# Side-chain edits in a minibinder against an anti-anti-sigma factor

The target was an anti-anti-sigma factor from a Moraxellaceae bacterium: MLKKEALHTPVETELSDDSLTLTIKIVGHFNFELAQEFRSSYEDSPAEIYAIDMRNSEYMDSSALGMLMIMRNLLGNDTIISIVNCTPQIEKILYIARLDKLFDIFSQSPKTINNVHQHPSTN

The starting design was a 90-residue helical minibinder: MSEEEYEERVEELRENLNDEEKEVLKEIIESSKDGDDFIDKLLEAIQENPDADSYIQIYLFKVEFAVENNLDDEEAFEKIKEFLEMVLED

Predicted starting complex, target first:
């Protein structure tokens, strides 16, 4: 109960049951205002695979690109980092920035799941 | 990007780049064969020197300008070279 107010943070994390995958959910605008929360989300994580979930973010600016570069550097070149559920607009920015050279980038799927088979209610 | 914003970014970089960073940027420009090569070298420099804010600022300029004007890698490369000539001019 002591930290219930923190449920409204702009960065939410979910660690998989096996602790190998950390999903970092961006809520709202992905910009410099998230810098501290974003870094804190992965800095001490035991995970080996990281997914940045853009499902609830419609906007990303150039400062977010810098934050992603810092993450790439801190986690090292061997760590798998995906950016998932990107809108077409965000995907365009990421490719213009050539972050496809450093991250695995996945589009927002309107009706299907591209890389993961999971709950039966989903196509 | 307005002319005023462009000039402000040039001036900010001129004030903040140290001699070592200027030399690295000159080498990247001179050695790059095309826009893809330029981006590879710039990203490598950023990864090797994460505290070099100036490299990140140049990367961000390239991205913002390319997005705003719908430029491909080669068009953006020509524009970034013009920008850096003004930044590195001394």
């Amino acid at each position: 109960m002591l930290k219930k107010e923190a449920l409204h943070t702009p960065v939410e994390t979910e660690l998989s049951d096996d602790s190998l995958t950390l999903t970092i959910k961006i809520v709202g605008h992905f910009n410099f205002e998230l810098a501290q929360e974003f870094r804190s989300s992965y800095e001490d994580s035991p995970a080996e695979i990281y997914a940045i979930d853009m499902r609830n973010s419609e906007y990303m600016d150039s400062s977010a690109l810098g934050m992603l570069m810092i993450m790439r550097n801190l986690l090292g070149n061997d760590t798998i980092i995906s950016i998932v559920n990107c809108t077409p607009q965000i995907e365009k920015i990421l490719y213009i920035a050539r972050l496809d050279k450093l991250f695995d980038i996945f589009s927002q799927s309107p009706k299907t799941i591209n890389n993961v088979h999971q709950h039966p209610s989903t196509n | 990007m307005s002319e005023e914003e462009y000039e402000e970014r040039v001036e900010e970089l001129r004030e903040n780049l140290n001699d070592e960073e200027k030399e690295v940027l000159k080498e990247i420009i001179e050695s790059s064969k095309d826009g893809d090569d330029f981006i590879d070298k710039l990203l490598e420099a950023i990864q090797e020197n994460p505290d070099a804010d100036s490299y990140i600022q140049i990367y961000l300029f390239k991205v913002e300008f390319a997005v705003e004007n719908n430029l491909d890698d080669e068009e953006a490369f020509e524009k970034i070279k013009e920008f850096l000539e003004m930044v590195l001019e001394d």

The target's site combined nonpolar helical residues (L65, M69, I70, I96, A97, L99, L102) with polar S62, N73 and N77 and basic R72, R98 and K101. The binder approached it mainly through helices 3 and 4.

Every structure and binding outcome here came from computation, not experiment. Each variant was compared with the parent sequence, meaning the best design so far. Edits always refer to binder residues.

## D40P

D40P was a large loss for predicted binding. In helix 3, D40 had formed a salt bridge with target K101, and the variant could not be placed reliably. Proline removed the charge and probably disturbed the helix.

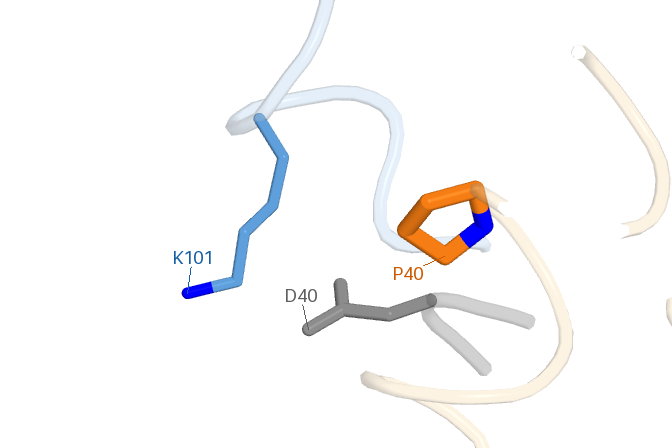
D40P beside target K101, with the old side chain gray, the new one orange and target residues blue. Only one of the repeated predictions is pictured each time, with dashes for its possible hydrogen bonds; the text follows the consensus of the predictions, so the two can differ.

## I39M

I39M made the modelled interaction weaker. The helix 3 isoleucine had rested against target R98, and methionine left the binding mode uncertain. A compact, branched side chain may have fitted better.

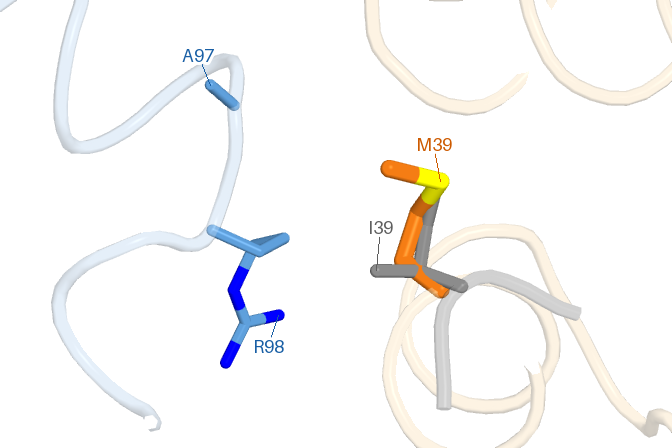
I39M near target A97 and R98.

## D36I, D40F and E64Y

With D36I, D40F and E64Y, the predicted complex was much weaker and poorly defined. The helix 3 aspartates had paired with the target's R98 and K101, while E64 in helix 4 had hydrogen-bonded to target S62. Losing these carboxylates together plausibly spoiled the polar match.

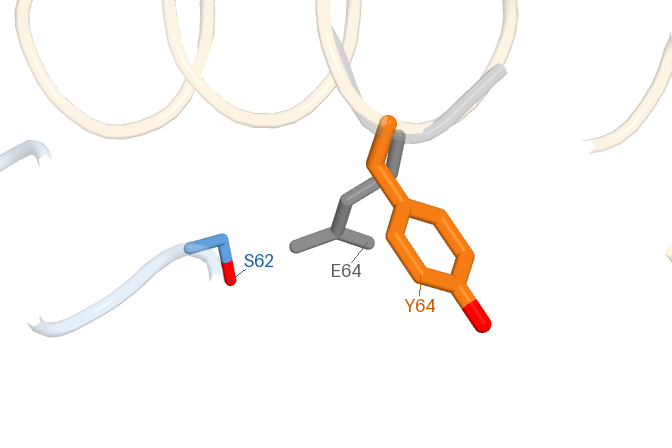
E64Y near target S62, with the variant laid onto the parent's pose.

## D36N

The computed grip of the D36N variant loosened. Asparagine hydrogen-bonded to target R98 but could not replace the aspartate's salt bridges to R98 and K101, and binder D73 also lost its bridge to R98. With side-chain size nearly unchanged, charge was the likely cause.

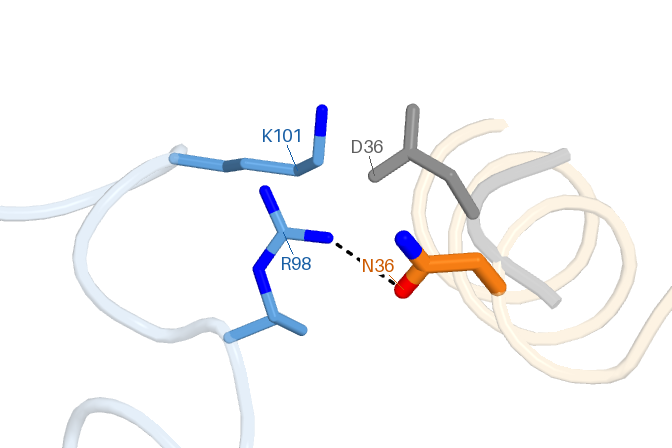
D36N beside target R98 and K101.

## I39Y

Introducing I39Y sharply lowered predicted binding. No dependable complex emerged once tyrosine replaced the isoleucine against target R98. As with methionine, a longer side chain seemed ill-suited here.

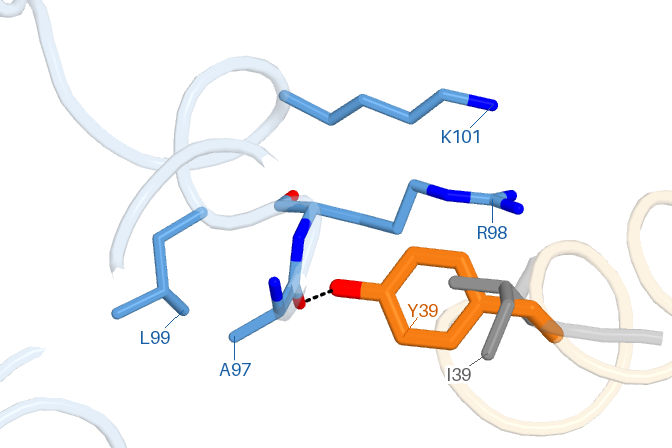
I39Y among target A97, R98, L99 and K101.

## N70K

N70K was a loss for modelled binding and left the placement unresolved. The binder's loop asparagine had hydrogen-bonded to target K92, which another lysine would probably repel.

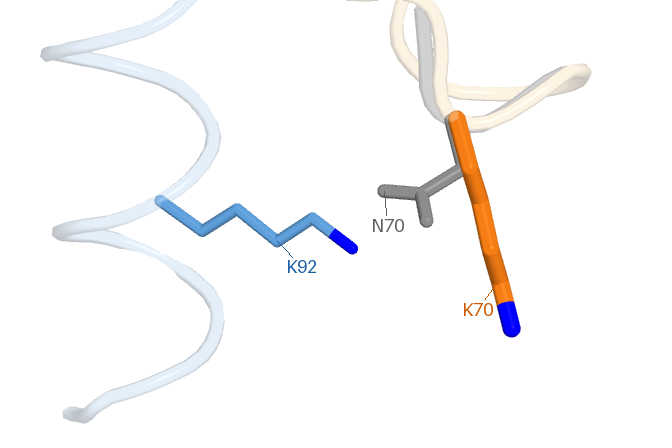
N70K near target K92, with the variant laid onto the parent's pose.

## R14K, L43M and K62Q

R14K, L43M and K62Q made the predicted interaction far weaker, with no credible binding geometry. R14 in helix 1 had made no lasting contact. L43 in helix 3 had touched the target's M69, K101 and L102, and K62 in helix 4 had hydrogen-bonded to the backbone of target I96. Their separate effects were unknown.

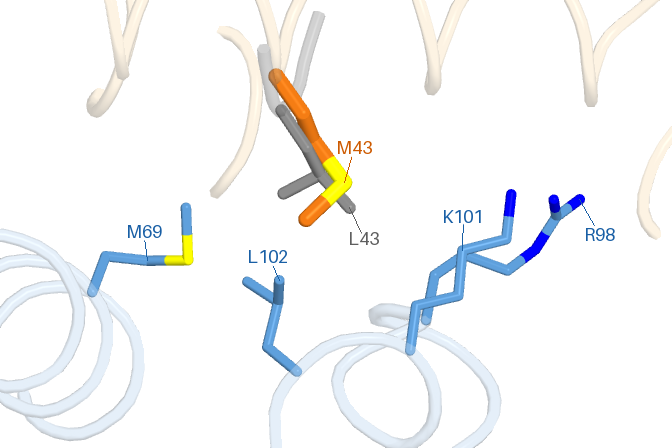
L43M among target M69, R98, K101 and L102.

## D36Y, I39G and E64K

With D36Y, I39G and E64K, the modelled complex was much weaker and its arrangement uncertain. The edits removed an acid facing the target's R98 and K101, stripped the packing against R98, and reversed the charge beside target S62. Any of these could have contributed.

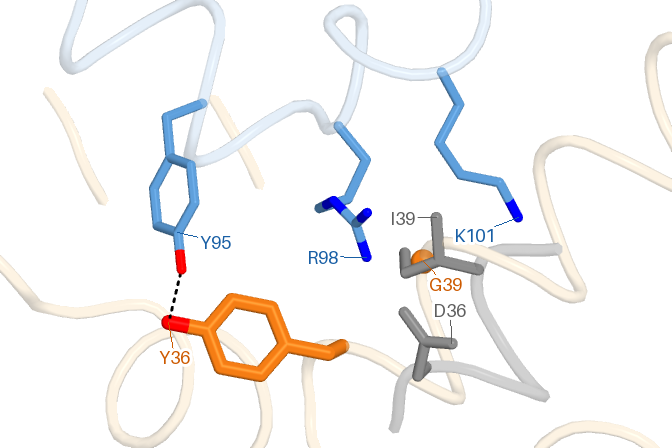
D36Y and I39G near target Y95, R98 and K101.

## A52P

The predicted grip of the A52P variant tightened greatly. At the start of helix 4, alanine had made no stable contact, whereas proline lay against target N73. The binder's N49 gained a backbone hydrogen bond to N73 and its Q47 reached target L102, although binder P50 and K62 lost contacts. Proline is well tolerated at the start of a helix and may have stiffened this corner. The variant became the parent sequence.

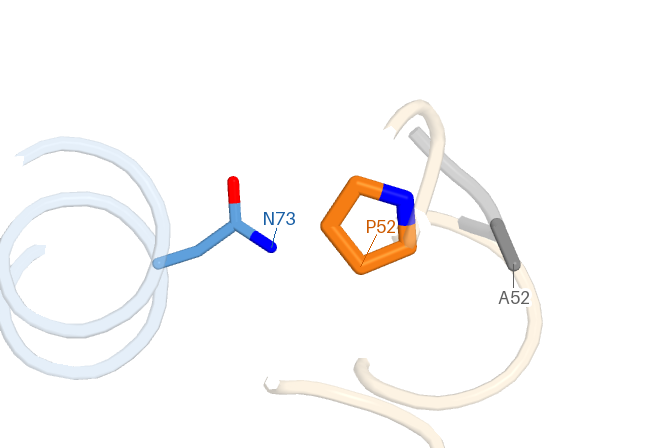
A52P beside target N73, with the old binder laid onto the new pose.

## I46P, Q47D and Y59L

Introducing I46P, Q47D and Y59L lowered computed binding steeply, leaving no trustworthy placement. In helix 3, I46 had engaged the target's M69 and N73, and Q47 its R72, N77 and L102. Y59 in helix 4 had covered target M69 and A97 and hydrogen-bonded to the A97 backbone. Helix distortion, shorter reach and the missing hydroxyl were all possible causes.

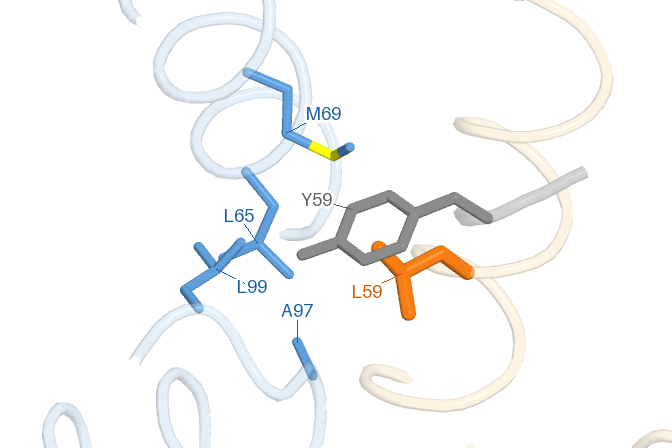
Y59L among target L65, M69, A97 and L99.

## Q47M, V67L and E68L

Q47M, V67L and E68L were a gain for predicted binding. M47 gave up a hydrogen bond to target N77 but lay across R72, N73, N77 and L102. In helix 4, L67 settled against target I96, which valine had only grazed, while position 68 stayed out of contact. Fuller nonpolar packing was a plausible explanation, though no edit was isolated. All three entered the parent sequence.

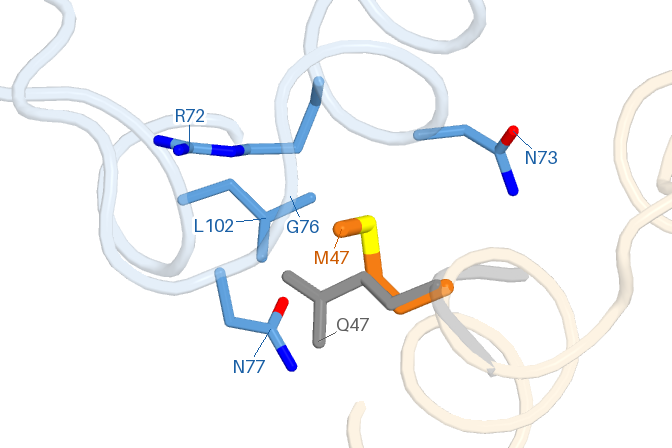
Q47M near target R72, N73, N77 and L102.

## P52M

P52M made the modelled interaction far weaker. Methionine touched target I70 as well as N73, but the backbone hydrogen bonds from binder residues 46 and 49 to N73 vanished, as did binder D73's bridge to target R98. Since alanine had also fared worse, proline's backbone constraint probably mattered more than side-chain reach.

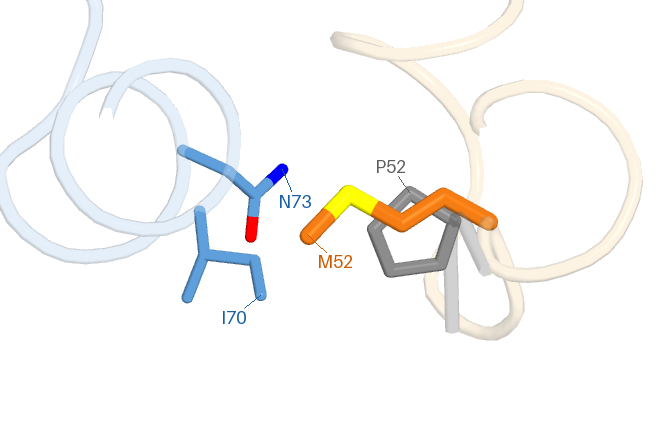
P52M beside target I70 and N73.

## E44K, N49S and I58V

With E44K, N49S and I58V, the predicted complex was about as tight as before. Positions 44 and 58, in helices 3 and 4, made no lasting target contact, and loop residue 49 bonded to target N73 through its backbone, as serine still could. The parent sequence was retained.

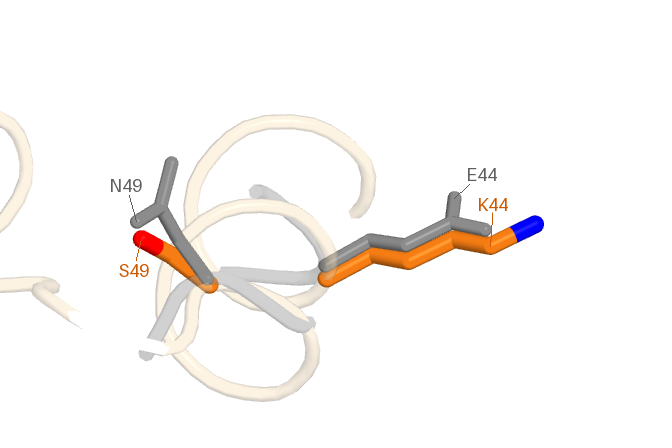
N49S and E44K, with no target residue close enough to be drawn.

## I39M, L42F and Y59K

The computed grip of the I39M, L42F and Y59K variant loosened drastically, and its position became unclear. I39M had already been unfavorable alone. L42F enlarged a helix 3 residue outside the interface, and Y59K put a charge where a ring had covered target M69 and A97, probably adding to the cost.

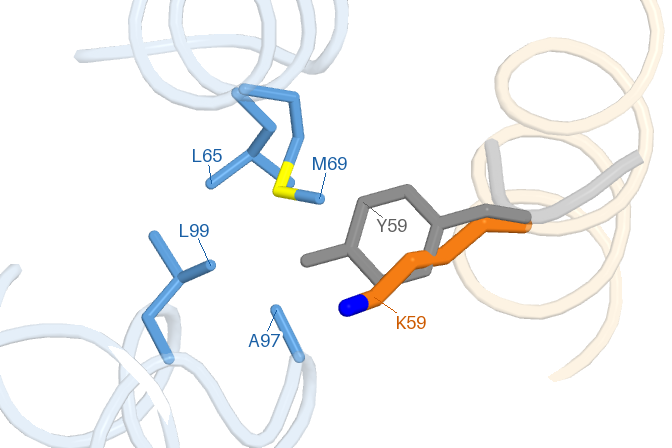
Y59K near target L65, M69, A97 and L99, with the variant laid onto the parent's pose.

## D53N, L60Y and L67K

Introducing D53N, L60Y and L67K, all in helix 4, greatly lowered predicted binding. L60 had fitted against the target's S62, L65 and G66, but tyrosine kept only S62. K67 left target I96 and merely brushed I93, and N53 scarcely reached target I70. The loss of leucine packing seemed the likeliest cause.

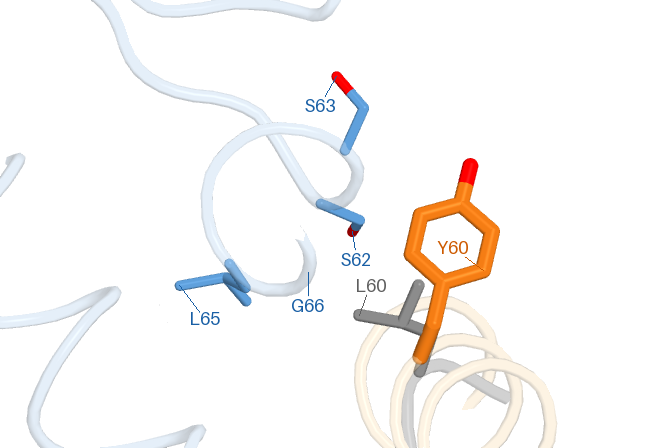
L60Y near target S62, S63, L65 and G66.

## L43M, N49S and D73E

L43M, N49S and D73E were a gain for modelled binding. M43 traded target M69 for R98 while keeping K101 and L102. S49 preserved the backbone bond to target N73, and E73 in helix 5 kept the salt bridge to R98. Longer side chains may have suited R98, but the credit could not be divided, and L43M had earlier been part of a large loss. The parent sequence took all three edits.

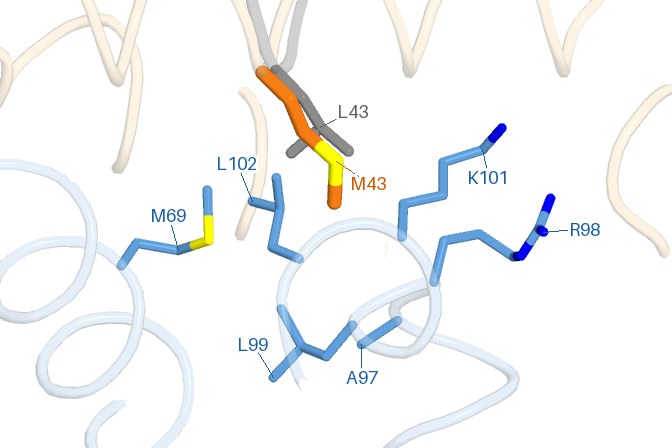
L43M among target M69, R98, K101 and L102.

## M43L, M47F and E73D

M43L, M47F and E73D made the predicted interaction much weaker. L43 returned from target R98 to M69, and D73 was left barely reaching R98. F47 still touched target R72 and L102, but binder P52 and I56 lost contact with the target's N73 and I70. The reversions may have loosened the hold on R98, or the rigid ring may have shifted the binder.

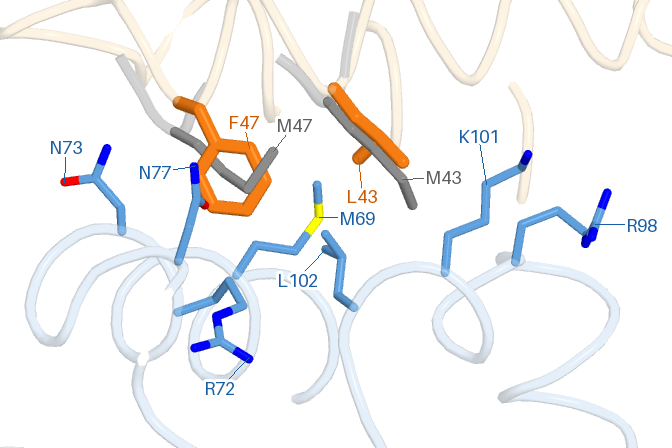
M47F and M43L near target M69, R72, N73, R98 and L102.

## L60F

With L60F, the modelled complex was far weaker. Phenylalanine touched target S62 and S63 instead of nestling against L65 and G66, and binder P52 and E64 lost packing contacts. As with tyrosine, the ring was probably too bulky for the surface over G66.

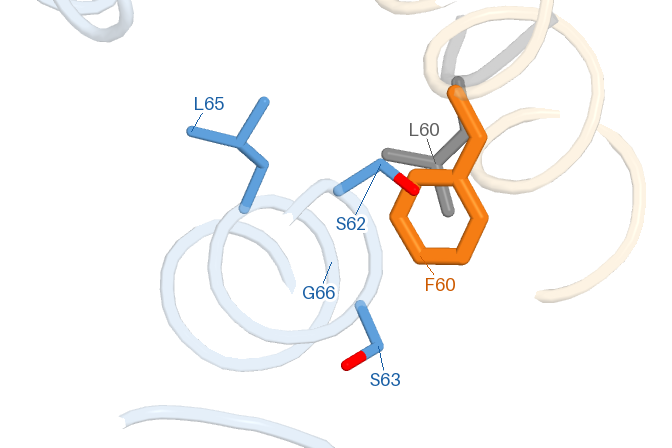
L60F beside target S62, S63, L65 and G66.

## D36H, I46N and V63E

The predicted grip of the D36H, I46N and V63E variant loosened severely, and no convincing complex formed. H36 lacked the negative charge that had paired with target R98 and K101. N46 put an amide against target M69, and E63 in helix 4 brought a charge to target L65 and A97. Each was a plausible mismatch.

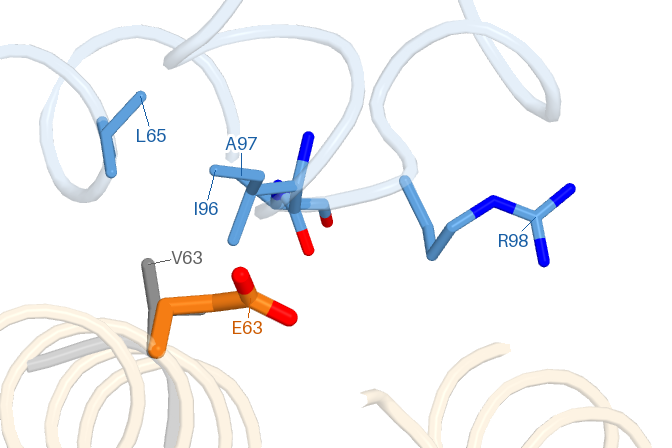
V63E near target L65, I96, A97 and R98, with the variant laid onto the parent's pose.

## What the target asked of a binder

The best design carried L43M, Q47M, N49S, A52P, V67L, E68L and D73E: MSEEEYEERVEELRENLNDEEKEVLKEIIESSKDGDDFIDKLMEAIMESPDPDSYIQIYLFKVEFALLNNLDEEEAFEKIKEFLEMVLED

Its interface was modelled with confidence, and its predicted binding far exceeded that of the starting design.

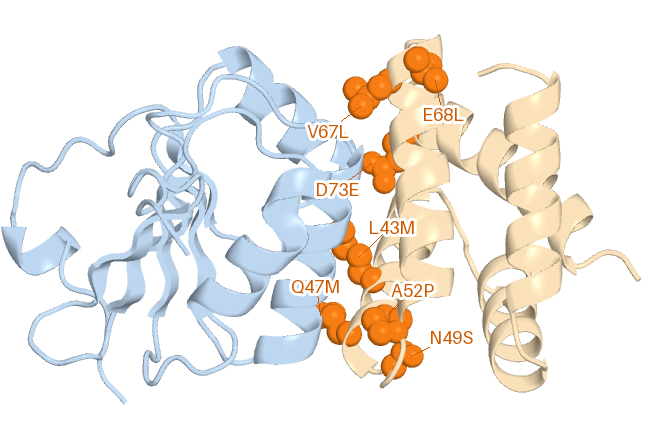
The final complex, with the target pale blue, the binder pale orange and side chains that differ from the start as orange spheres.

The predictions favored acidic binder residues at 36, 40 and 73 facing the target's R98 and K101, with I39 and M43 packed alongside. They also favored proline at binder position 52, next to backbone hydrogen bonds from 46, 47 and 49 to target N73.

The target's nonpolar surface was covered by binder I46, M47, I56, Y59, L60, V63 and L67, with hydrogen bonds from Y59 to the target's A97 backbone and from E64 to target S62. Single edits supported D36, I39, D40, P52 and L60 most directly, while most other preferences rested on combined edits.

The predictions argued against neutralizing D36, lengthening I39, and placing proline at 40, an aromatic ring at 60 or lysine at 70. Less certainly, they discouraged charges at binder positions 59, 63 and 67, which faced nonpolar parts of the target.